User: A tryptophan sits almost at the end of my target, a Bradyrhizobium protein annotated as containing an RNA polymerase alpha subunit C-terminal domain. How does my nanobody meet it?

Target: MHVSSGFAQTIELPELSEDADLRILDLEIEKLEKSDTYPYGLTRNKLDKLREAGFATIGQLADATDAELLRIDTIGTKSLNRIKDVVYQAIWM

Starting nanobody: QVQLQESGGGLVQAGGSLRLSCAASGRTSDIFMVGWFRQAPGKEREFVAAVLWSSDSTYNADSVKGRFTISRDNAKNTVSLQMNSLKPEDTAVYYCAAIVRNPDTGRYRRYWGQGTQVTVSS

Expert: That is the target's W92, on a helix with K84, D85 and Y88. The nanobody's M33, F37, F47, A50, A97 and I99 surround it, while CDR3 also covers the target's L22 and L25. Numbering runs sequentially along each chain, without an antibody scheme. All structures and outcomes here come from computer prediction, with no assay behind them.

User: The nanobody's Y59, in CDR2, rests against the target's K84, D85 and Y88 and hydrogen-bonds to D85. Can the Y59F mutant out-bind the starting design?

Expert: No, it is predicted to fall short. Phenylalanine keeps the packing but loses the bond to D85, which suggests the tyrosine hydroxyl is useful beside this acidic residue.

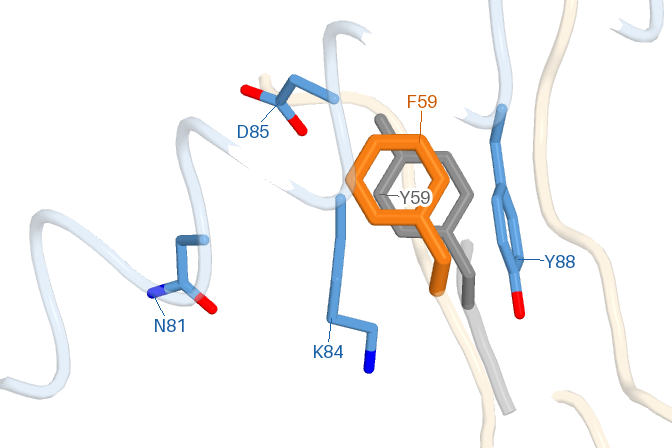
Y59F beside the target's N81, K84, D85 and Y88, with the old side chain gray, the new one orange and target residues blue. The close-ups each come from a single predicted structure, whose polar contacts are dashed; a bond that most other predictions lack is treated as absent in the text.

User: Our Y108, in CDR3, lies on the target's L22 and L25, with a backbone-to-backbone hydrogen bond to L22. Summarise the consequence of Y108K.

Expert: Reduced predicted binding. Lysine keeps the backbone bond and the L25 contact but stops packing against L22. Our I99 also loses L25, though our S57 gains a hydrogen bond to the target's K84. A slender, charged chain probably covers the leucines less well than a ring.

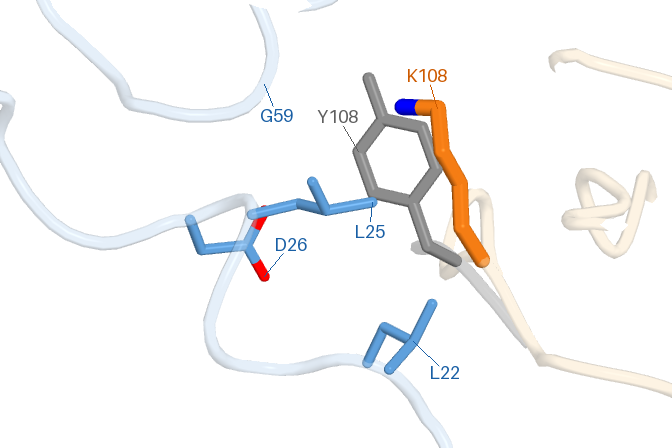
Y108K with the target's L22, L25, D26 and G59.

User: Our I99, also in CDR3, touches the target's L22, L25 and W92. What's the verdict on I99M?

Expert: Unfavourable, with weaker predicted binding. The mutant has no reliable docked arrangement, so its contacts are unknown. Methionine is hydrophobic too, but isoleucine's stiffer, branched shape may fit this space better.

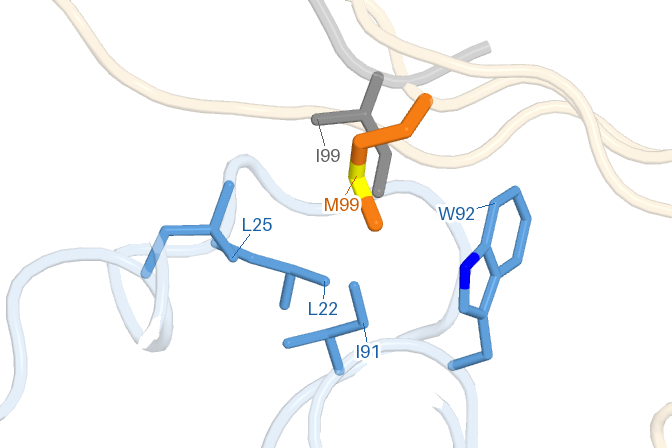
I99M with the target's L22, L25, I91 and W92.

User: Back to our Y108, over the target's L22 and L25. How's binding affected by Y108L?

Expert: Very negatively, in the prediction, and the nanobody can't be placed with confidence. Taken with lysine, this suggests that the position needs a broad aromatic face and that hydrophobicity alone won't do.

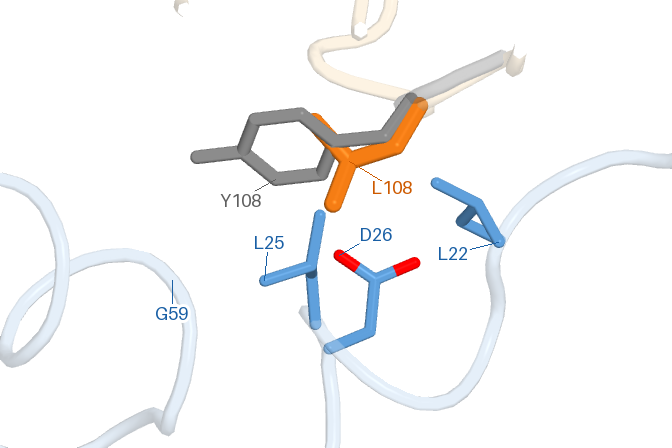
Y108L, laid onto the earlier design's pose, with the target's L22, L25, D26 and G59.

User: Our M33, in CDR1, leans on the target's Y88 and W92. Can M33Q out-bind the starting design?

Expert: Yes, it is predicted to. Glutamine still packs against Y88 and hydrogen-bonds to Y88, W92 and the backbone of the target's A62. Elsewhere, our R110 gains a bond to the target's I91 backbone, and our I99 loses L25. Tyrosine and tryptophan both carry polar groups, which an amide probably satisfies better than methionine. This mutant becomes the best design so far, and the next swaps build on it.

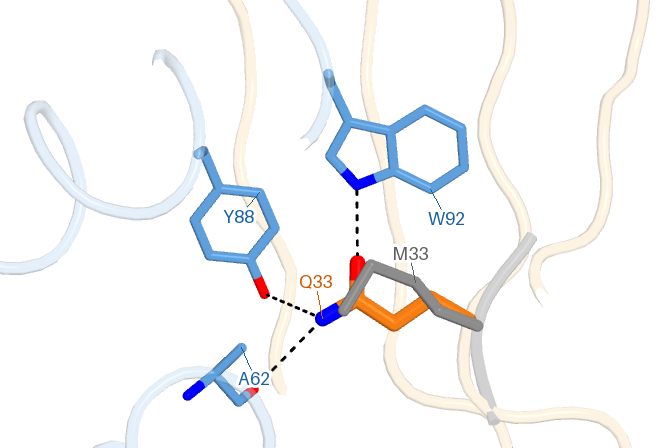
M33Q with the target's A62, Y88 and W92.

User: In that design our S57, in CDR2, hydrogen-bonds to the target's D66. Summarise the consequence of S57H.

Expert: Sharply reduced predicted binding. There is no dependable model of the complex to inspect, but a rigid ring may be too bulky for the spot serine occupies.

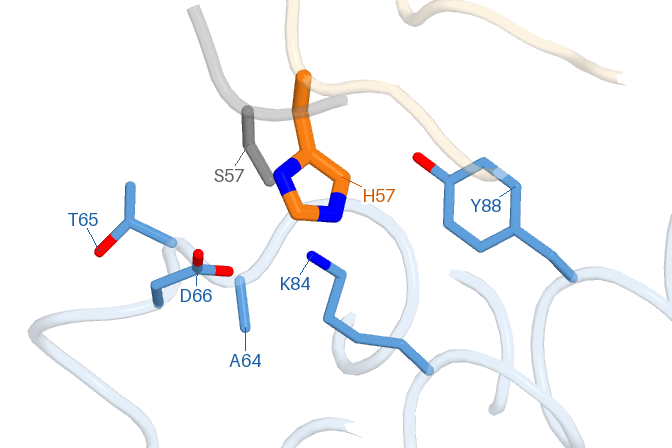
S57H with the target's T65, D66, K84 and Y88.

User: Our A50, in CDR2, sits against the target's Y88 and W92. What's the verdict on A50D?

Expert: Strongly unfavourable, with much weaker predicted binding and an uncertain placement. Aspartate would probably crowd both rings and bury a charge without a partner.

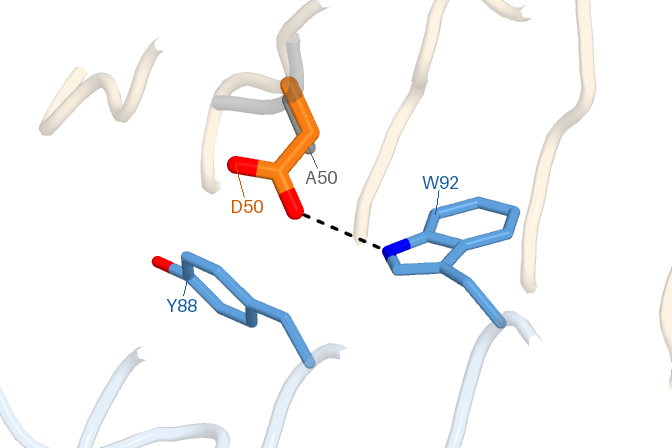
A50D with the target's Y88 and W92.

User: Take the same alanine, against those same rings. How's binding affected by A50Y?

Expert: Negatively, by a wide predicted margin. Tyrosine touches Y88 but not W92. Our F47 shifts from the target's W92 and M93 to Y88, while our A97 picks up W92 and our I99 picks up I91. The rearrangement suggests there is little room beyond alanine's methyl group, which also fits the aspartate result.

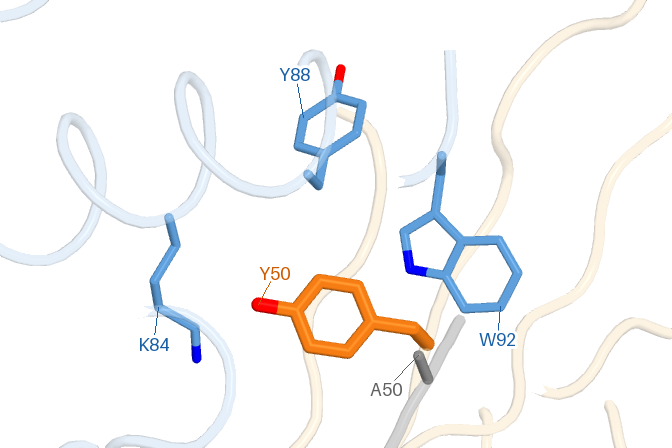
A50Y with the target's K84, Y88 and W92.

User: Our Y59 still lies along the target's K84, D85 and Y88, bonded to D85. Can Y59H out-bind the best design so far?

Expert: No, it is predicted to fall far short. Histidine keeps all those contacts, including the hydrogen bond, and nearby the target's W92 trades contact with our A50 for our A97. The contacts don't explain so large a drop, but a bond to D85 is evidently not enough.

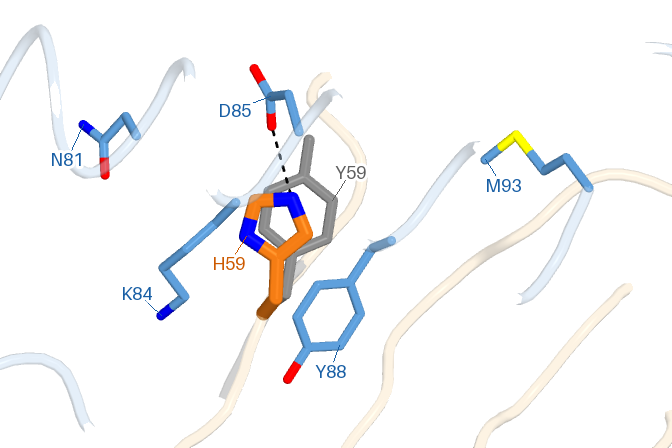
Y59H with the target's K84, D85, Y88 and M93.

User: Our F32, in CDR1, covers the target's L25, A62 and D63. Summarise the consequence of F32N.

Expert: Greatly reduced predicted binding, with no well-defined docking. A small polar amide probably can't replace the ring's coverage of that leucine and alanine.

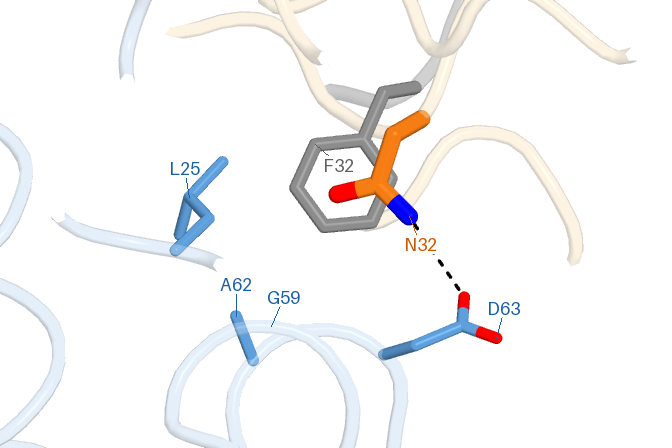
F32N with the target's L25, G59, A62 and D63.

User: What's the verdict on Y59D, replacing our tyrosine beside the target's K84, D85 and Y88?

Expert: Unfavourable: predicted binding is far weaker, and the complex can't be modelled reliably. Aspartate removes the ring and would put a negative charge near D85, and both probably hurt.

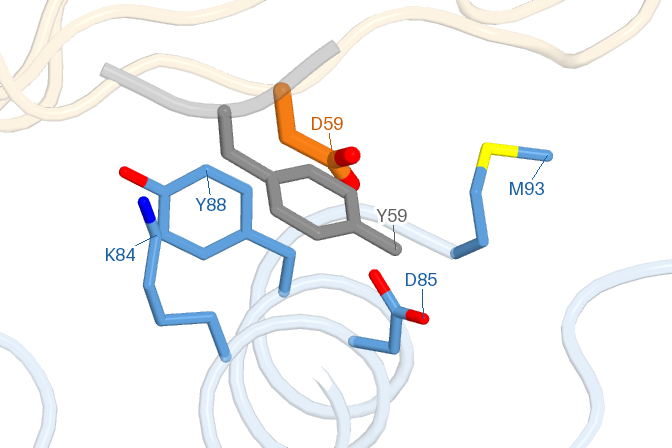
Y59D with the target's K84, D85, Y88 and M93.

User: With Q33 now in place, our tyrosine has the same packing and bond to the target's D85. How's binding affected by Y59F here?

Expert: Negatively, and this time the predicted loss is large. The ring touches the target's D85, Y88 and M93 but gives up K84 along with the hydrogen bond. The hydroxyl appears to matter in both backgrounds, perhaps also by holding the ring in position.

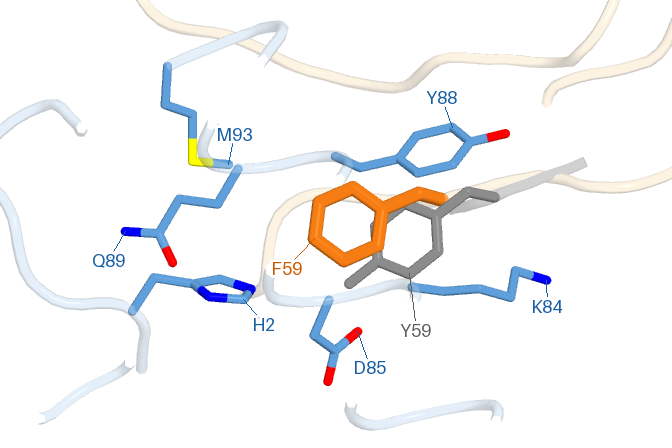
Y59F in the Q33 design, with the target's K84, D85, Y88 and M93.

User: Our Y108 still rests on the target's L22 and L25. Can Y108W out-bind the best design so far?

Expert: Yes, the prediction says it can. Tryptophan covers both leucines and adds a hydrogen bond to the target's D26, although our R110 loses its bond to the I91 backbone. Indole offers a broad face plus an NH donor, a combination lysine and leucine lack, which likely suits a hydrophobic patch with an acidic rim. The best design so far is now M33Q/Y108W.

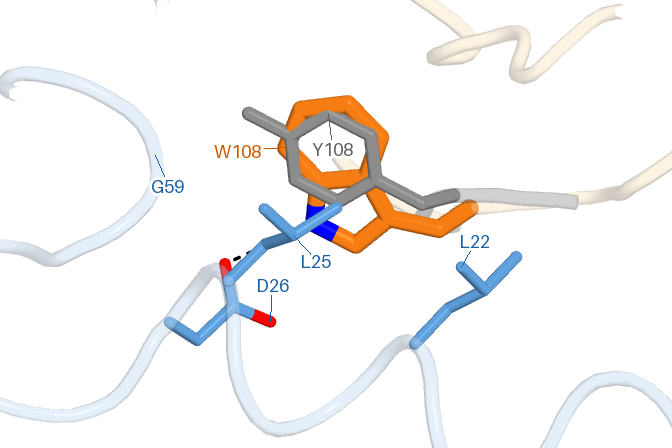
Y108W with the target's L22, L25, D26 and G59.

User: Our V34, in CDR1, only grazes the target's W92. Summarise the consequence of V34F.

Expert: Reduced binding is predicted. Phenylalanine gets no better hold on W92, and our R110 loses its salt bridge to the target's D21. Local contacts don't account for this, though the extra bulk might disturb the nanobody's own packing.

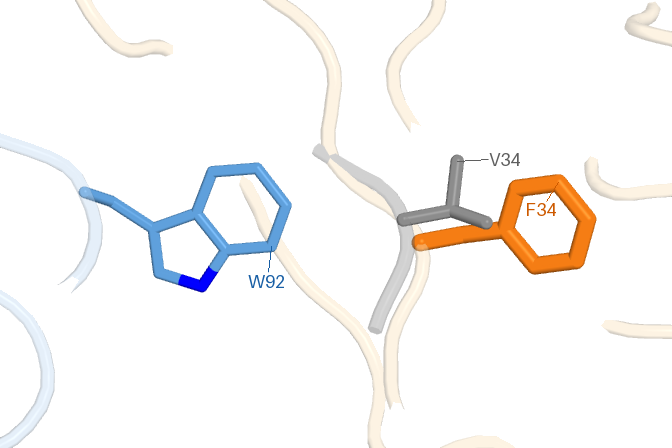
V34F near the target's W92.

User: Our S57 remains hydrogen-bonded to the target's D66. What's the verdict on S57N?

Expert: Neutral. Predicted binding is about the same. Asparagine bonds to both the side chain and backbone of D66 and touches the target's T65. A compact polar residue seems acceptable, but the extra contacts bring no clear gain, so serine stays.

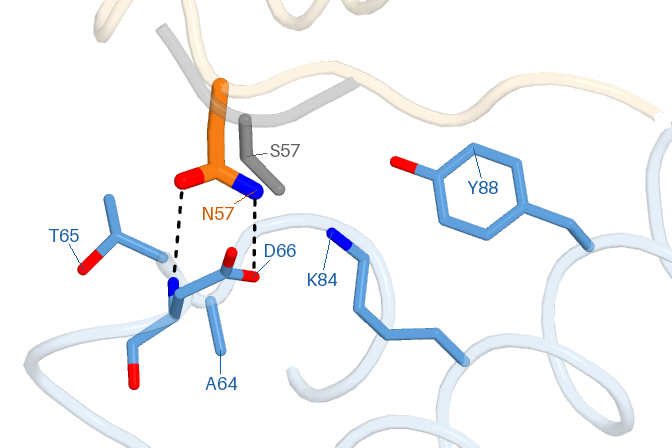
S57N with the target's A64, T65, D66 and Y88.

User: Our Y59 now contacts the target's K84, D85, Y88 and M93, and bonds to D85. How's binding affected by Y59R?

Expert: Very negatively, as modelled. Arginine forms a salt bridge with D85 and still touches Y88, but leaves K84 and M93. Together with phenylalanine, histidine and aspartate, this suggests that the site depends on tyrosine's particular pairing of ring and hydroxyl.

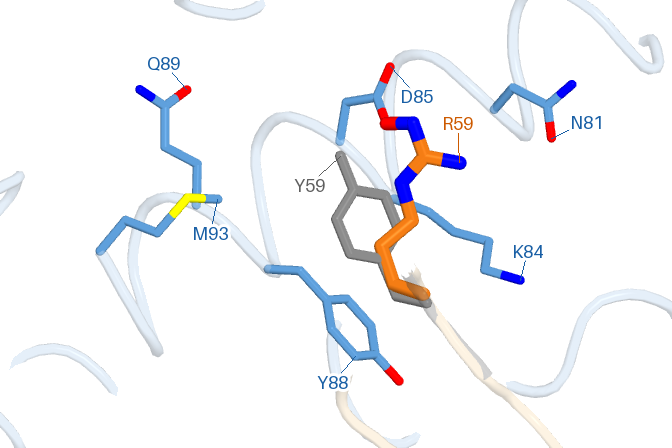
Y59R with the target's K84, D85, Y88 and M93.

User: Can S57W, replacing our serine bonded to the target's D66, out-bind the best design so far?

Expert: No, it falls well short in the prediction. Tryptophan keeps a bond to D66 and reaches the target's K84 and Y88, but our R110 loses its salt bridge to D21. As with histidine, a ring here may push the nanobody out of its preferred seat, whereas serine and asparagine fit.

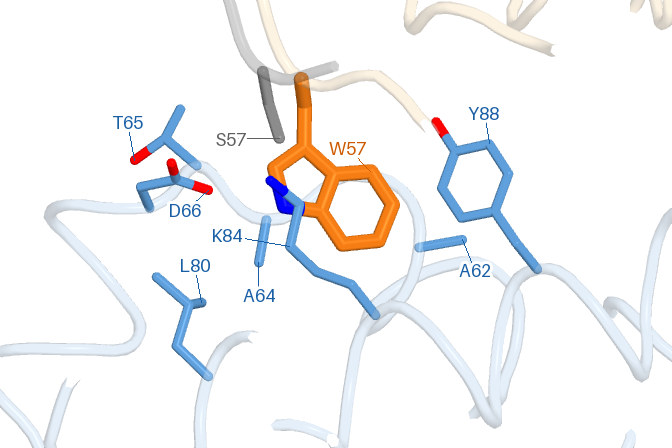
S57W with the target's T65, D66, K84 and Y88.

User: Our S55, in CDR2, just brushes the target's T65. Summarise the consequence of S55G.

Expert: Enhanced predicted binding. Glycine is just as marginal a contact for T65, but our D56 gains a backbone-to-backbone hydrogen bond with the target's D66, and our F32 gains contact with L25 and G59. Glycine's backbone freedom may let the loop settle closer. This swap is kept.

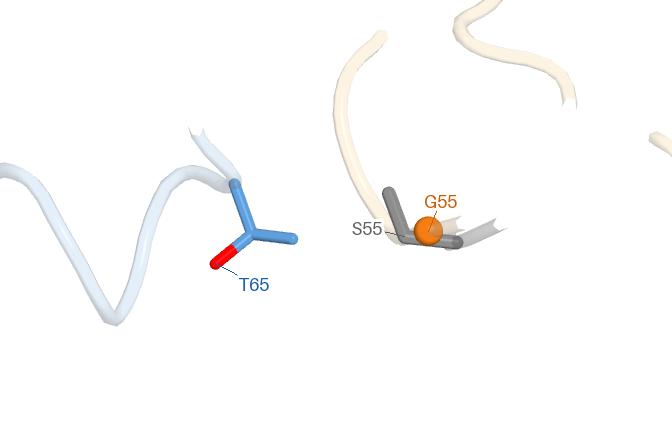
S55G near the target's T65.

User: Which design comes out best overall?

Expert: M33Q/S55G/Y108W, which is predicted to bind far better than the start and has a confidently modelled interface.

Final nanobody: QVQLQESGGGLVQAGGSLRLSCAASGRTSDIFQVGWFRQAPGKEREFVAAVLWSGDSTYNADSVKGRFTISRDNAKNTVSLQMNSLKPEDTAVYYCAAIVRNPDTGRWRRYWGQGTQVTVSS

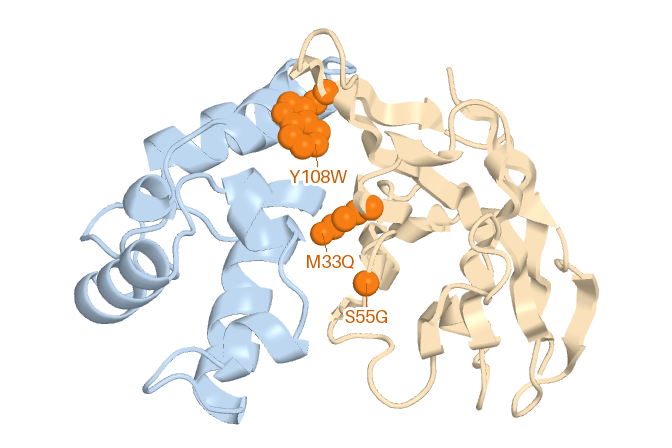
The whole final complex, with the target pale blue, the nanobody pale orange and the side chains that differ from the start as orange spheres.

User: So what does this target want from a binder?

Expert: The predictions favour close packing around the target's Y88 and W92, with well-placed hydrogen bonds. On the nanobody, that means a small A50 and a branched I99, with F37 and F47 also against W92, and a Q33 amide bonding to W92 and the A62 backbone. Position 59 prefers tyrosine, lying along K84, D85 and Y88 and bonding to D85 and, in the final model, Q89.

The target's L22 and L25 patch favours aromatic cover: our F32 reaches L25, and our W108 spans both while bonding to D26. Our R109 and R110 pair with the target's D19 and D21, though no swap tests them. CDR2 does best with glycine at 55 and a compact polar residue at 57, where the final serine bonds to Y88.

The predictions argue against rings at 34, 50 or 57, aspartate at 50, methionine at 99, losing the aromatic at 32 or 108, and every tested replacement for Y59, even those that keep a polar link to the target's D85.